Side-chain fit in a nanobody against a Brevibacillus WYL domain-containing protein

The site on this Brevibacillus WYL domain-containing protein posed a problem of mixed chemistry. Its strands displayed aliphatic side chains among arginines and glutamines, with an aspartate and an asparagine on a nearby helix. A binder had to cover the greasy surface while accommodating the polar groups around it. All structures and binding outcomes here were computational estimates, and none was measured.

Target sequence: MKRQLQRAIQQHQYIRIIYLGSDGRTTQRTLRPIEISDDRLKAYCLTRKAPRVFVIDNILAVQSVANRHAV

Starting nanobody: EVQLVESGGGLVQPGGSLTLSCAASGFISNLLFMAWYRQAPGKKRELVAGVLSDGGTKYMDSVKGRFTISRDNAKNSVYLQMNSLRAEDTAVYYCAAIRATPSGSLEFYWGQGTLVTVSS

Co-folded model of the target and the binder:
């Protein structure tokens, strides 16, 4: 998980994740990943148009978006 | 394009055990996550247990120590061993899988559900 996220940060890629929320629900998010620190991912969430912090242990799946783009 | 077939549901007494099975077929080459969800009447569907592509596992807090998820890659199957069952575990249990497409999308696939009833 962490190595895939680190590659996406280094390559300036957007990612899609499936995230487990504190309510036990599962959501899909599209992110611009910024940095990893203390088992957390700092990212700009394109869906919310805001910066957010994600617990990496709650990321259930990650897929890099093939193209970079400015949104 | 991914089909999930569940089995193993039924009626069981409190304190009893059941094993749920789910076999995946179709286009299964990129299953990043396989899991069991459950839904009780009037409630939202919630993750019970899951297996990530790296072999890591996740459990909801109320089932930790009672349920064990396992994955058999040779059979493309996931299993949920449910021990020390309680009335609150009564729900329809759904197998789920997340597939990564070549275009970068994440697609959920769901089974038909299997009913688990825990009652005296």

Residues were numbered sequentially along each chain, without an antibody scheme. Each mutation was made on the parent, meaning the best design up to that trial.

Trial 1. Scored the S105R variant in CDR3; predicted verdict, inconsequential. Serine had only grazed target R16, and arginine did the same. The backbone of binder L106 gained a hydrogen bond to target Q28, to no evident benefit. The starting design remained the parent.

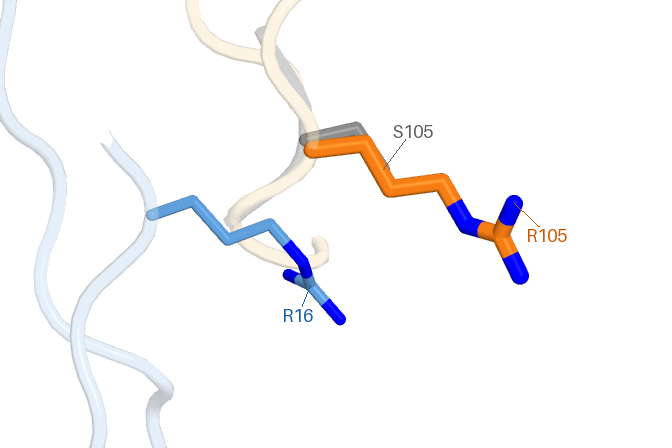
S105R, with the old side chain in gray, the new one in orange and target R16 in blue. In every panel, a dashed line is a polar contact in that particular model; some don't hold up in repeat predictions, and the text doesn't count them.

Trial 2. For the L52K variant in CDR2, binding was expected to be stronger than the parent's. Leucine had simply rested against target L60. Lysine kept that contact, hydrogen-bonded to the backbone of target D57 and I59, and formed a salt bridge with D57. Binder K58 also traded its bond to the D57 backbone for a salt bridge. Lysine probably suited this spot because its hydrocarbon stem could cover a leucine while its amine reached polar groups. L52K was carried forward.

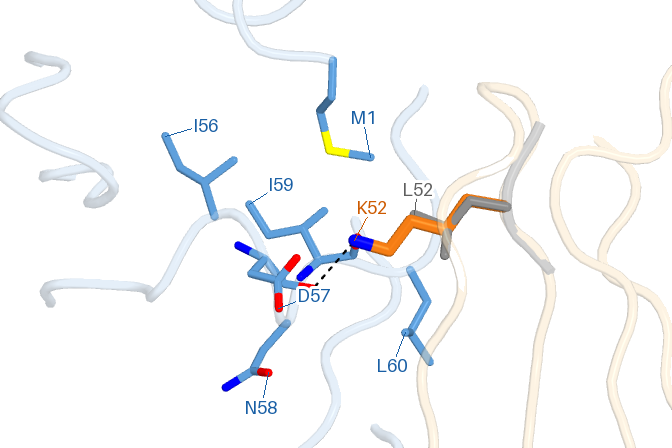
L52K among target M1, D57, I59 and L60.

Trial 3. When P102S was modeled, the complex was essentially unaffected. Neither residue at this CDR3 position made lasting contact with the target, and the proline ring seemed dispensable. The parent was kept.

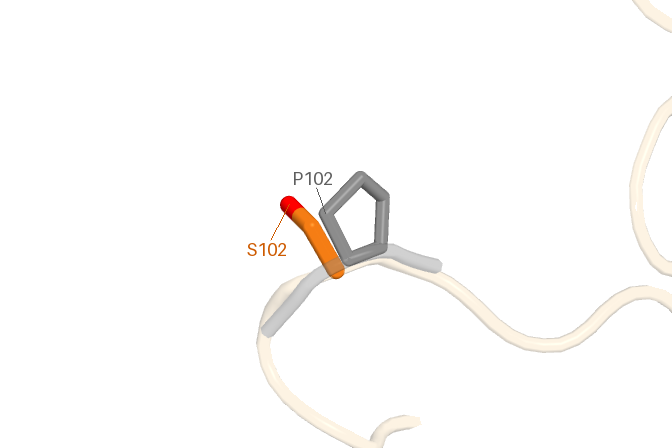
P102S, with no target residue near enough to draw.

Trial 4. My guess from the prediction was that F33W weakened binding. Both rings at this CDR1 position lay against target L60, so the contacts did not explain the loss. The larger indole may have fitted less comfortably. The mutation was dropped.

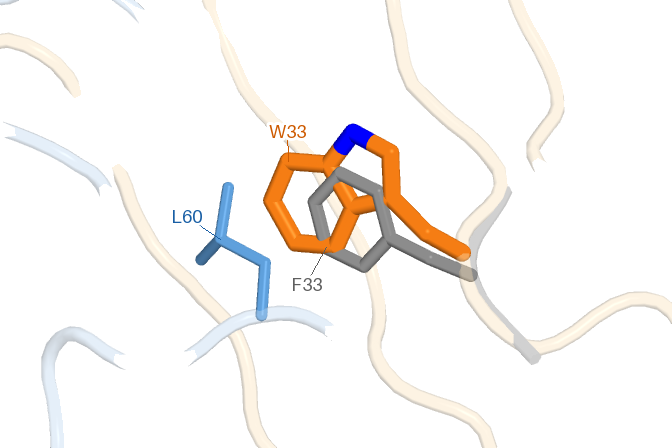
F33W beside target L60.

Trial 5. When L106Q was introduced in CDR3, the computed complex was weaker. Leucine had nestled among target R16, I17, I18 and Q63, whereas glutamine touched R16, I18 and Q28. Binder S53 and D54 picked up contacts, but binder K52 lost its bond to target I59, and binder I98 left target A61. An amide was probably a poor replacement on this partly nonpolar patch. Leucine stayed.

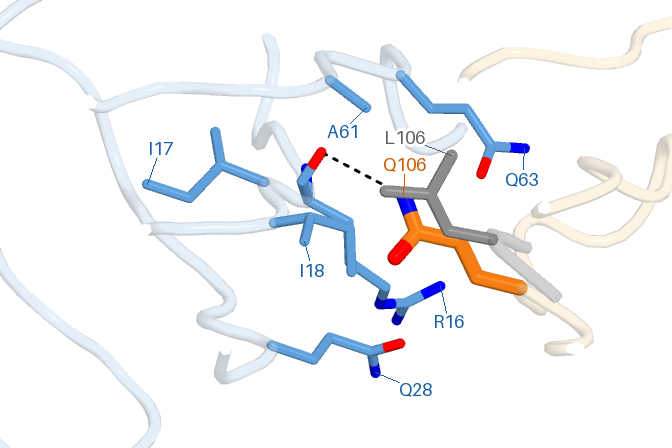
L106Q with target R16, I17, I18, Q28 and Q63.

Trial 6. Scored the I98V variant in CDR3; predicted verdict, beneficial. Isoleucine had touched target I18 and A61, while valine touched only I18, and the backbone of binder L106 gained a hydrogen bond to target Q28. The shorter side chain may have let the loop settle better against the strands. I98V joined the parent.

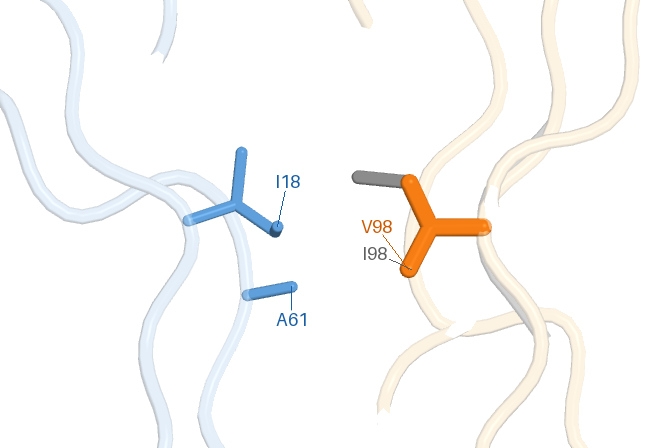
I98V beside target I18 and A61.

Trial 7. For the L106H variant, binding was expected to be weaker than the parent's. Histidine stayed against target R16, I17 and I18 and added a hydrogen bond to Q28, while binder G104 and S105 made new hydrogen bonds nearby. However, it gave up leucine's packing with target Q63, and binder V98 lost target I18. The polar gains apparently did not repay the lost fit, and the parent stood.

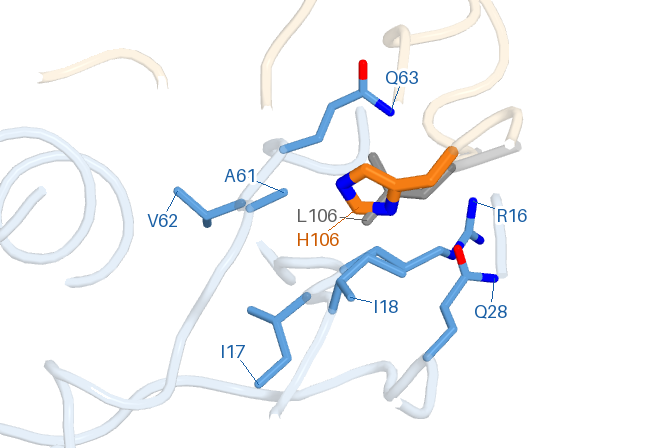
L106H among target R16, I17, I18, Q28 and Q63.

Trial 8. When F33L was modeled, the complex was stabilized. Leucine met target L60 as phenylalanine had, and binder L106 gained packing with target Q28. Taken with the tryptophan result, this suggested that a smaller side chain fitted better here. Binder K52 lost its salt bridge to target D57, so that pairing appeared nonessential. F33L was carried forward.

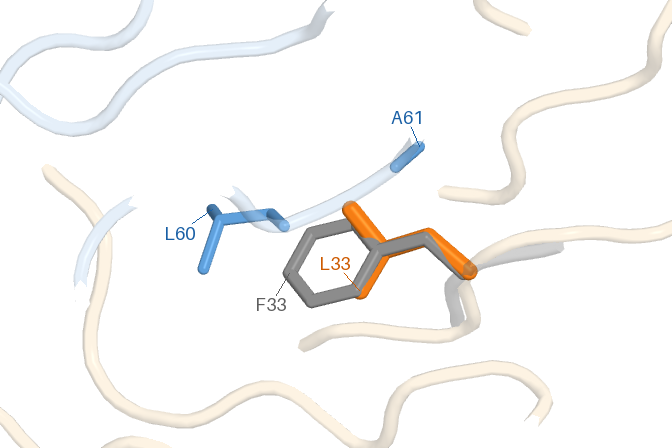
F33L next to target L60 and A61.

Trial 9. My reading of the prediction was that K52W greatly weakened binding. Tryptophan still touched target L60 and bonded to its backbone, but lysine's bonds to the target D57 and I59 backbone were gone. Despite some new contacts elsewhere, binder L32 and L33 came away from target A61 and L60, and binder L47 lost its backbone bond to target G24. The bulky ring probably disturbed the seating of the wider interface. Lysine stayed.

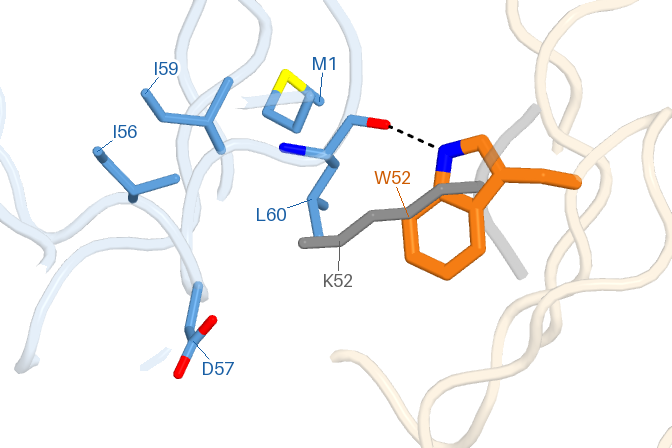
K52W with target M1, I56, D57, I59 and L60.

Trial 10. When L33I was introduced, the predicted complex was weaker. Isoleucine reached target I18 and A61 as well as L60. Binder K52 regained its salt bridge but lost its bond to target I59, while binder L47 and V98 lost target L60 and I18, respectively. Branching close to the backbone may have won local contacts at the neighbors' expense. The mutation was dropped.

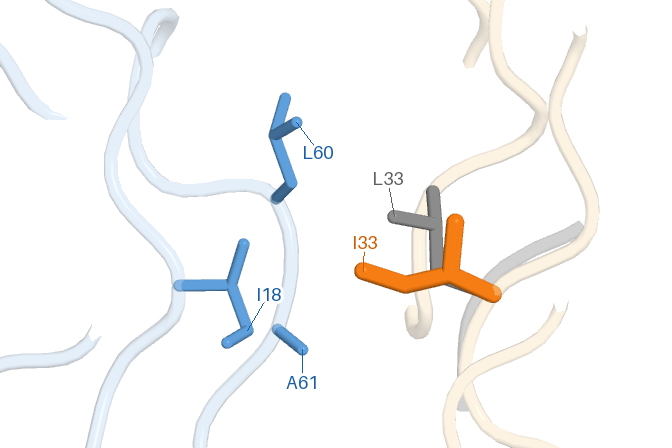
L33I beside target I18, L60 and A61.

Trial 11. Scored the L106K variant; predicted verdict, severely detrimental. The variant could not be placed reliably on the target, so its contacts were unknown. Plausibly, a positive charge was unwelcome where leucine had lain against target I18 and the likewise positive R16. The parent was kept.

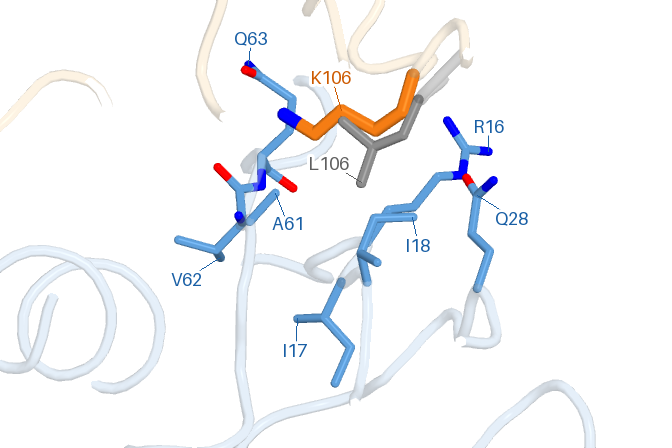
L106K laid onto the parent's pose, near target R16, I18, Q28 and Q63.

Trial 12. For the K58R variant in CDR2, binding was expected to be on par with the parent's. Arginine preserved the packing with target L20 and L60 and the hydrogen bond to N58, but lacked the salt bridge to D57. That charge pair seemed to contribute little. Lysine was retained.

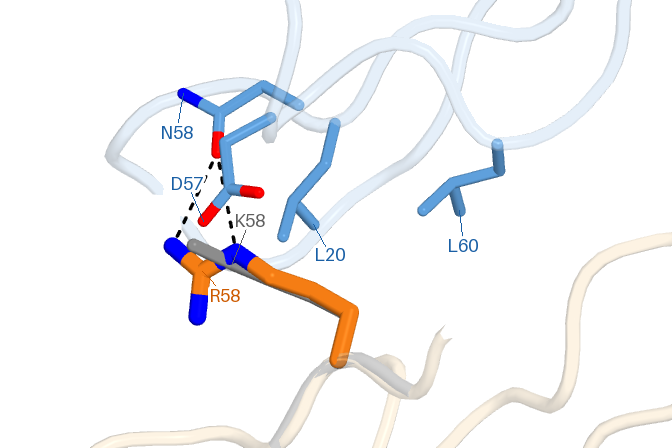
K58R among target L20, D57, N58 and L60.

Trial 13. When S103D was modeled in CDR3, the complex was about as stable as before. Serine had brushed target R16, and aspartate bonded to it through the binder backbone. No salt bridge appeared, which may explain why the added charge brought nothing. The parent stood.

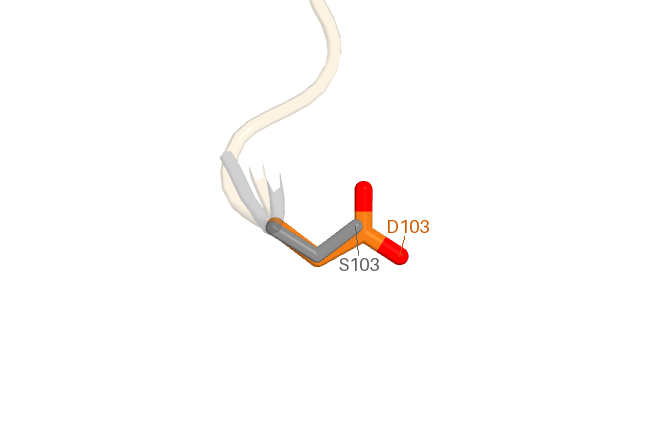
S103D, shown without target residues because none lay close enough.

Trial 14. My guess from the model was that F108A left binding about unchanged. This CDR3 phenylalanine had leaned on target I18, and alanine made no persistent contact. Binder V98 and L106 also covered I18, perhaps making the ring redundant. The mutation was not adopted.

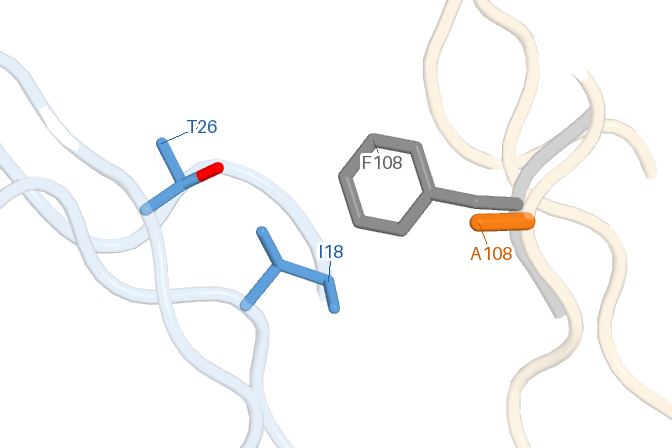
F108A near target I18 and T26.

Trial 15. When L32F was introduced in CDR1, the computed complex was weaker. Leucine had sat against target A61, whereas phenylalanine lay on V62 and Q63. As with L33I, binder K52 exchanged its bond to target I59 for the salt bridge, and binder L47 and V98 lost packing. The larger ring probably nudged the binder out of position. Leucine stayed.

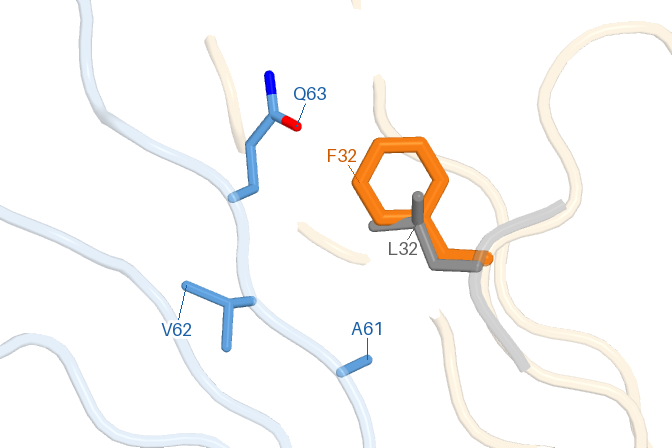
L32F beside target A61, V62 and Q63.

Trial 16. Scored the V98L variant; predicted verdict, detrimental. Leucine touched target I18 just as valine had, but binder L47 lost target L60. Since isoleucine had also ranked below valine, space here seemed limited. Valine was retained.

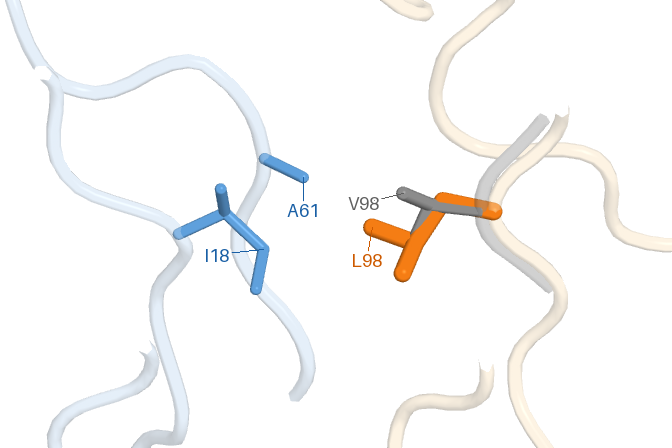
V98L with target I18 and A61.

Trial 17. For the L106S variant, binding was expected to be far weaker than the parent's. Serine kept the backbone bond to target Q28 and hydrogen-bonded to Q63, but all of leucine's packing vanished. Binder S53 gained contacts, while binder K52 again lost target I59. A small hydroxyl side chain apparently could not stand in for leucine's nonpolar bulk. The mutation was dropped.

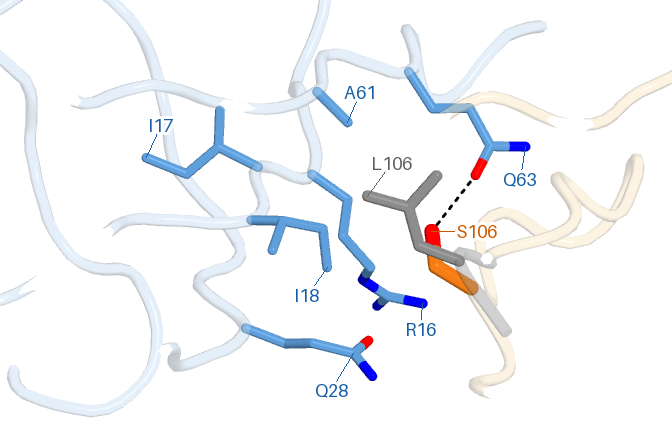
L106S among target R16, I17, I18, Q28 and Q63.

Trial 18. When T101D was modeled in CDR3, stability hardly changed. Neither threonine nor aspartate engaged the target consistently. Binder L32 lost contact with target A61 at no apparent cost. The parent was kept.

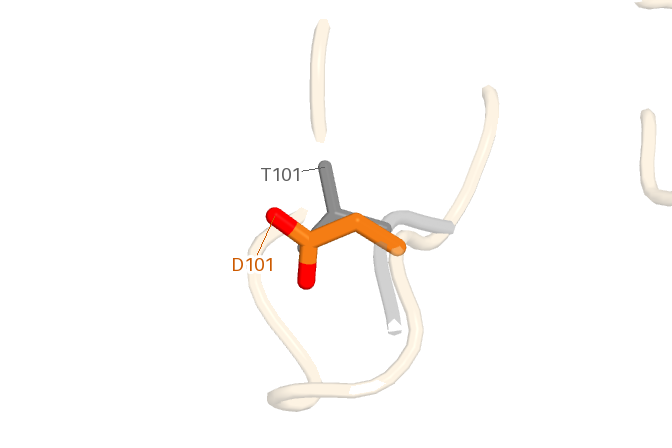
T101D, with no target residue within drawing range.

The best design carried L52K, I98V and F33L. It ranked far above the start in predicted binding, and its interface was modeled with confidence.

Final nanobody: EVQLVESGGGLVQPGGSLTLSCAASGFISNLLLMAWYRQAPGKKRELVAGVKSDGGTKYMDSVKGRFTISRDNAKNSVYLQMNSLRAEDTAVYYCAAVRATPSGSLEFYWGQGTLVTVSS

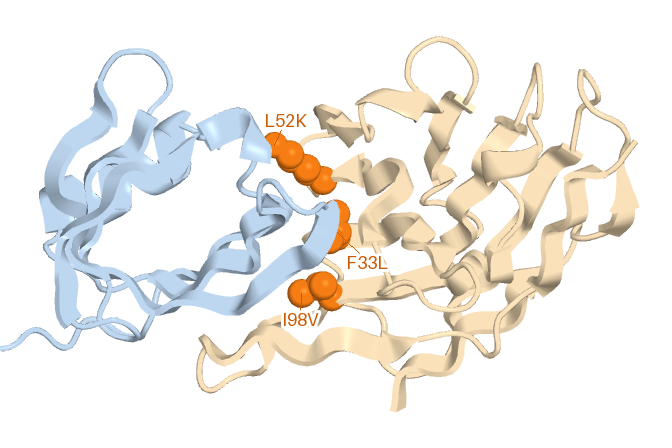
The whole final complex, with the target in pale blue, the binder in pale orange and the side chains changed by F33L, L52K and I98V as orange spheres.

Overall, the predictions favored well-fitted aliphatic side chains over the target's strands. Binder position 106 did best with leucine, spanning target R16, I17, I18, Q28 and Q63. Leucines were preferred at binder positions 32 and 33, against target A61 and L60, and the smaller valine at 98, against target I18. Binder position 52 favored lysine, which covered target L60 while bonding to the backbone of D57 and I59. Binder position 58 accepted lysine or arginine, and positions 101, 102, 103, 105 and 108 tolerated the mutations tried. Framework residues Y37 and L47 also held contacts but were never varied.

The predictions disfavored aromatic bulk at binder positions 32, 33 and 52, isoleucine at 33, longer side chains at 98, and polar or charged ones at 106. Extra hydrogen bonds and salt bridges did not help when they came at the cost of nonpolar packing or the bond from binder K52 to the backbone of target I59.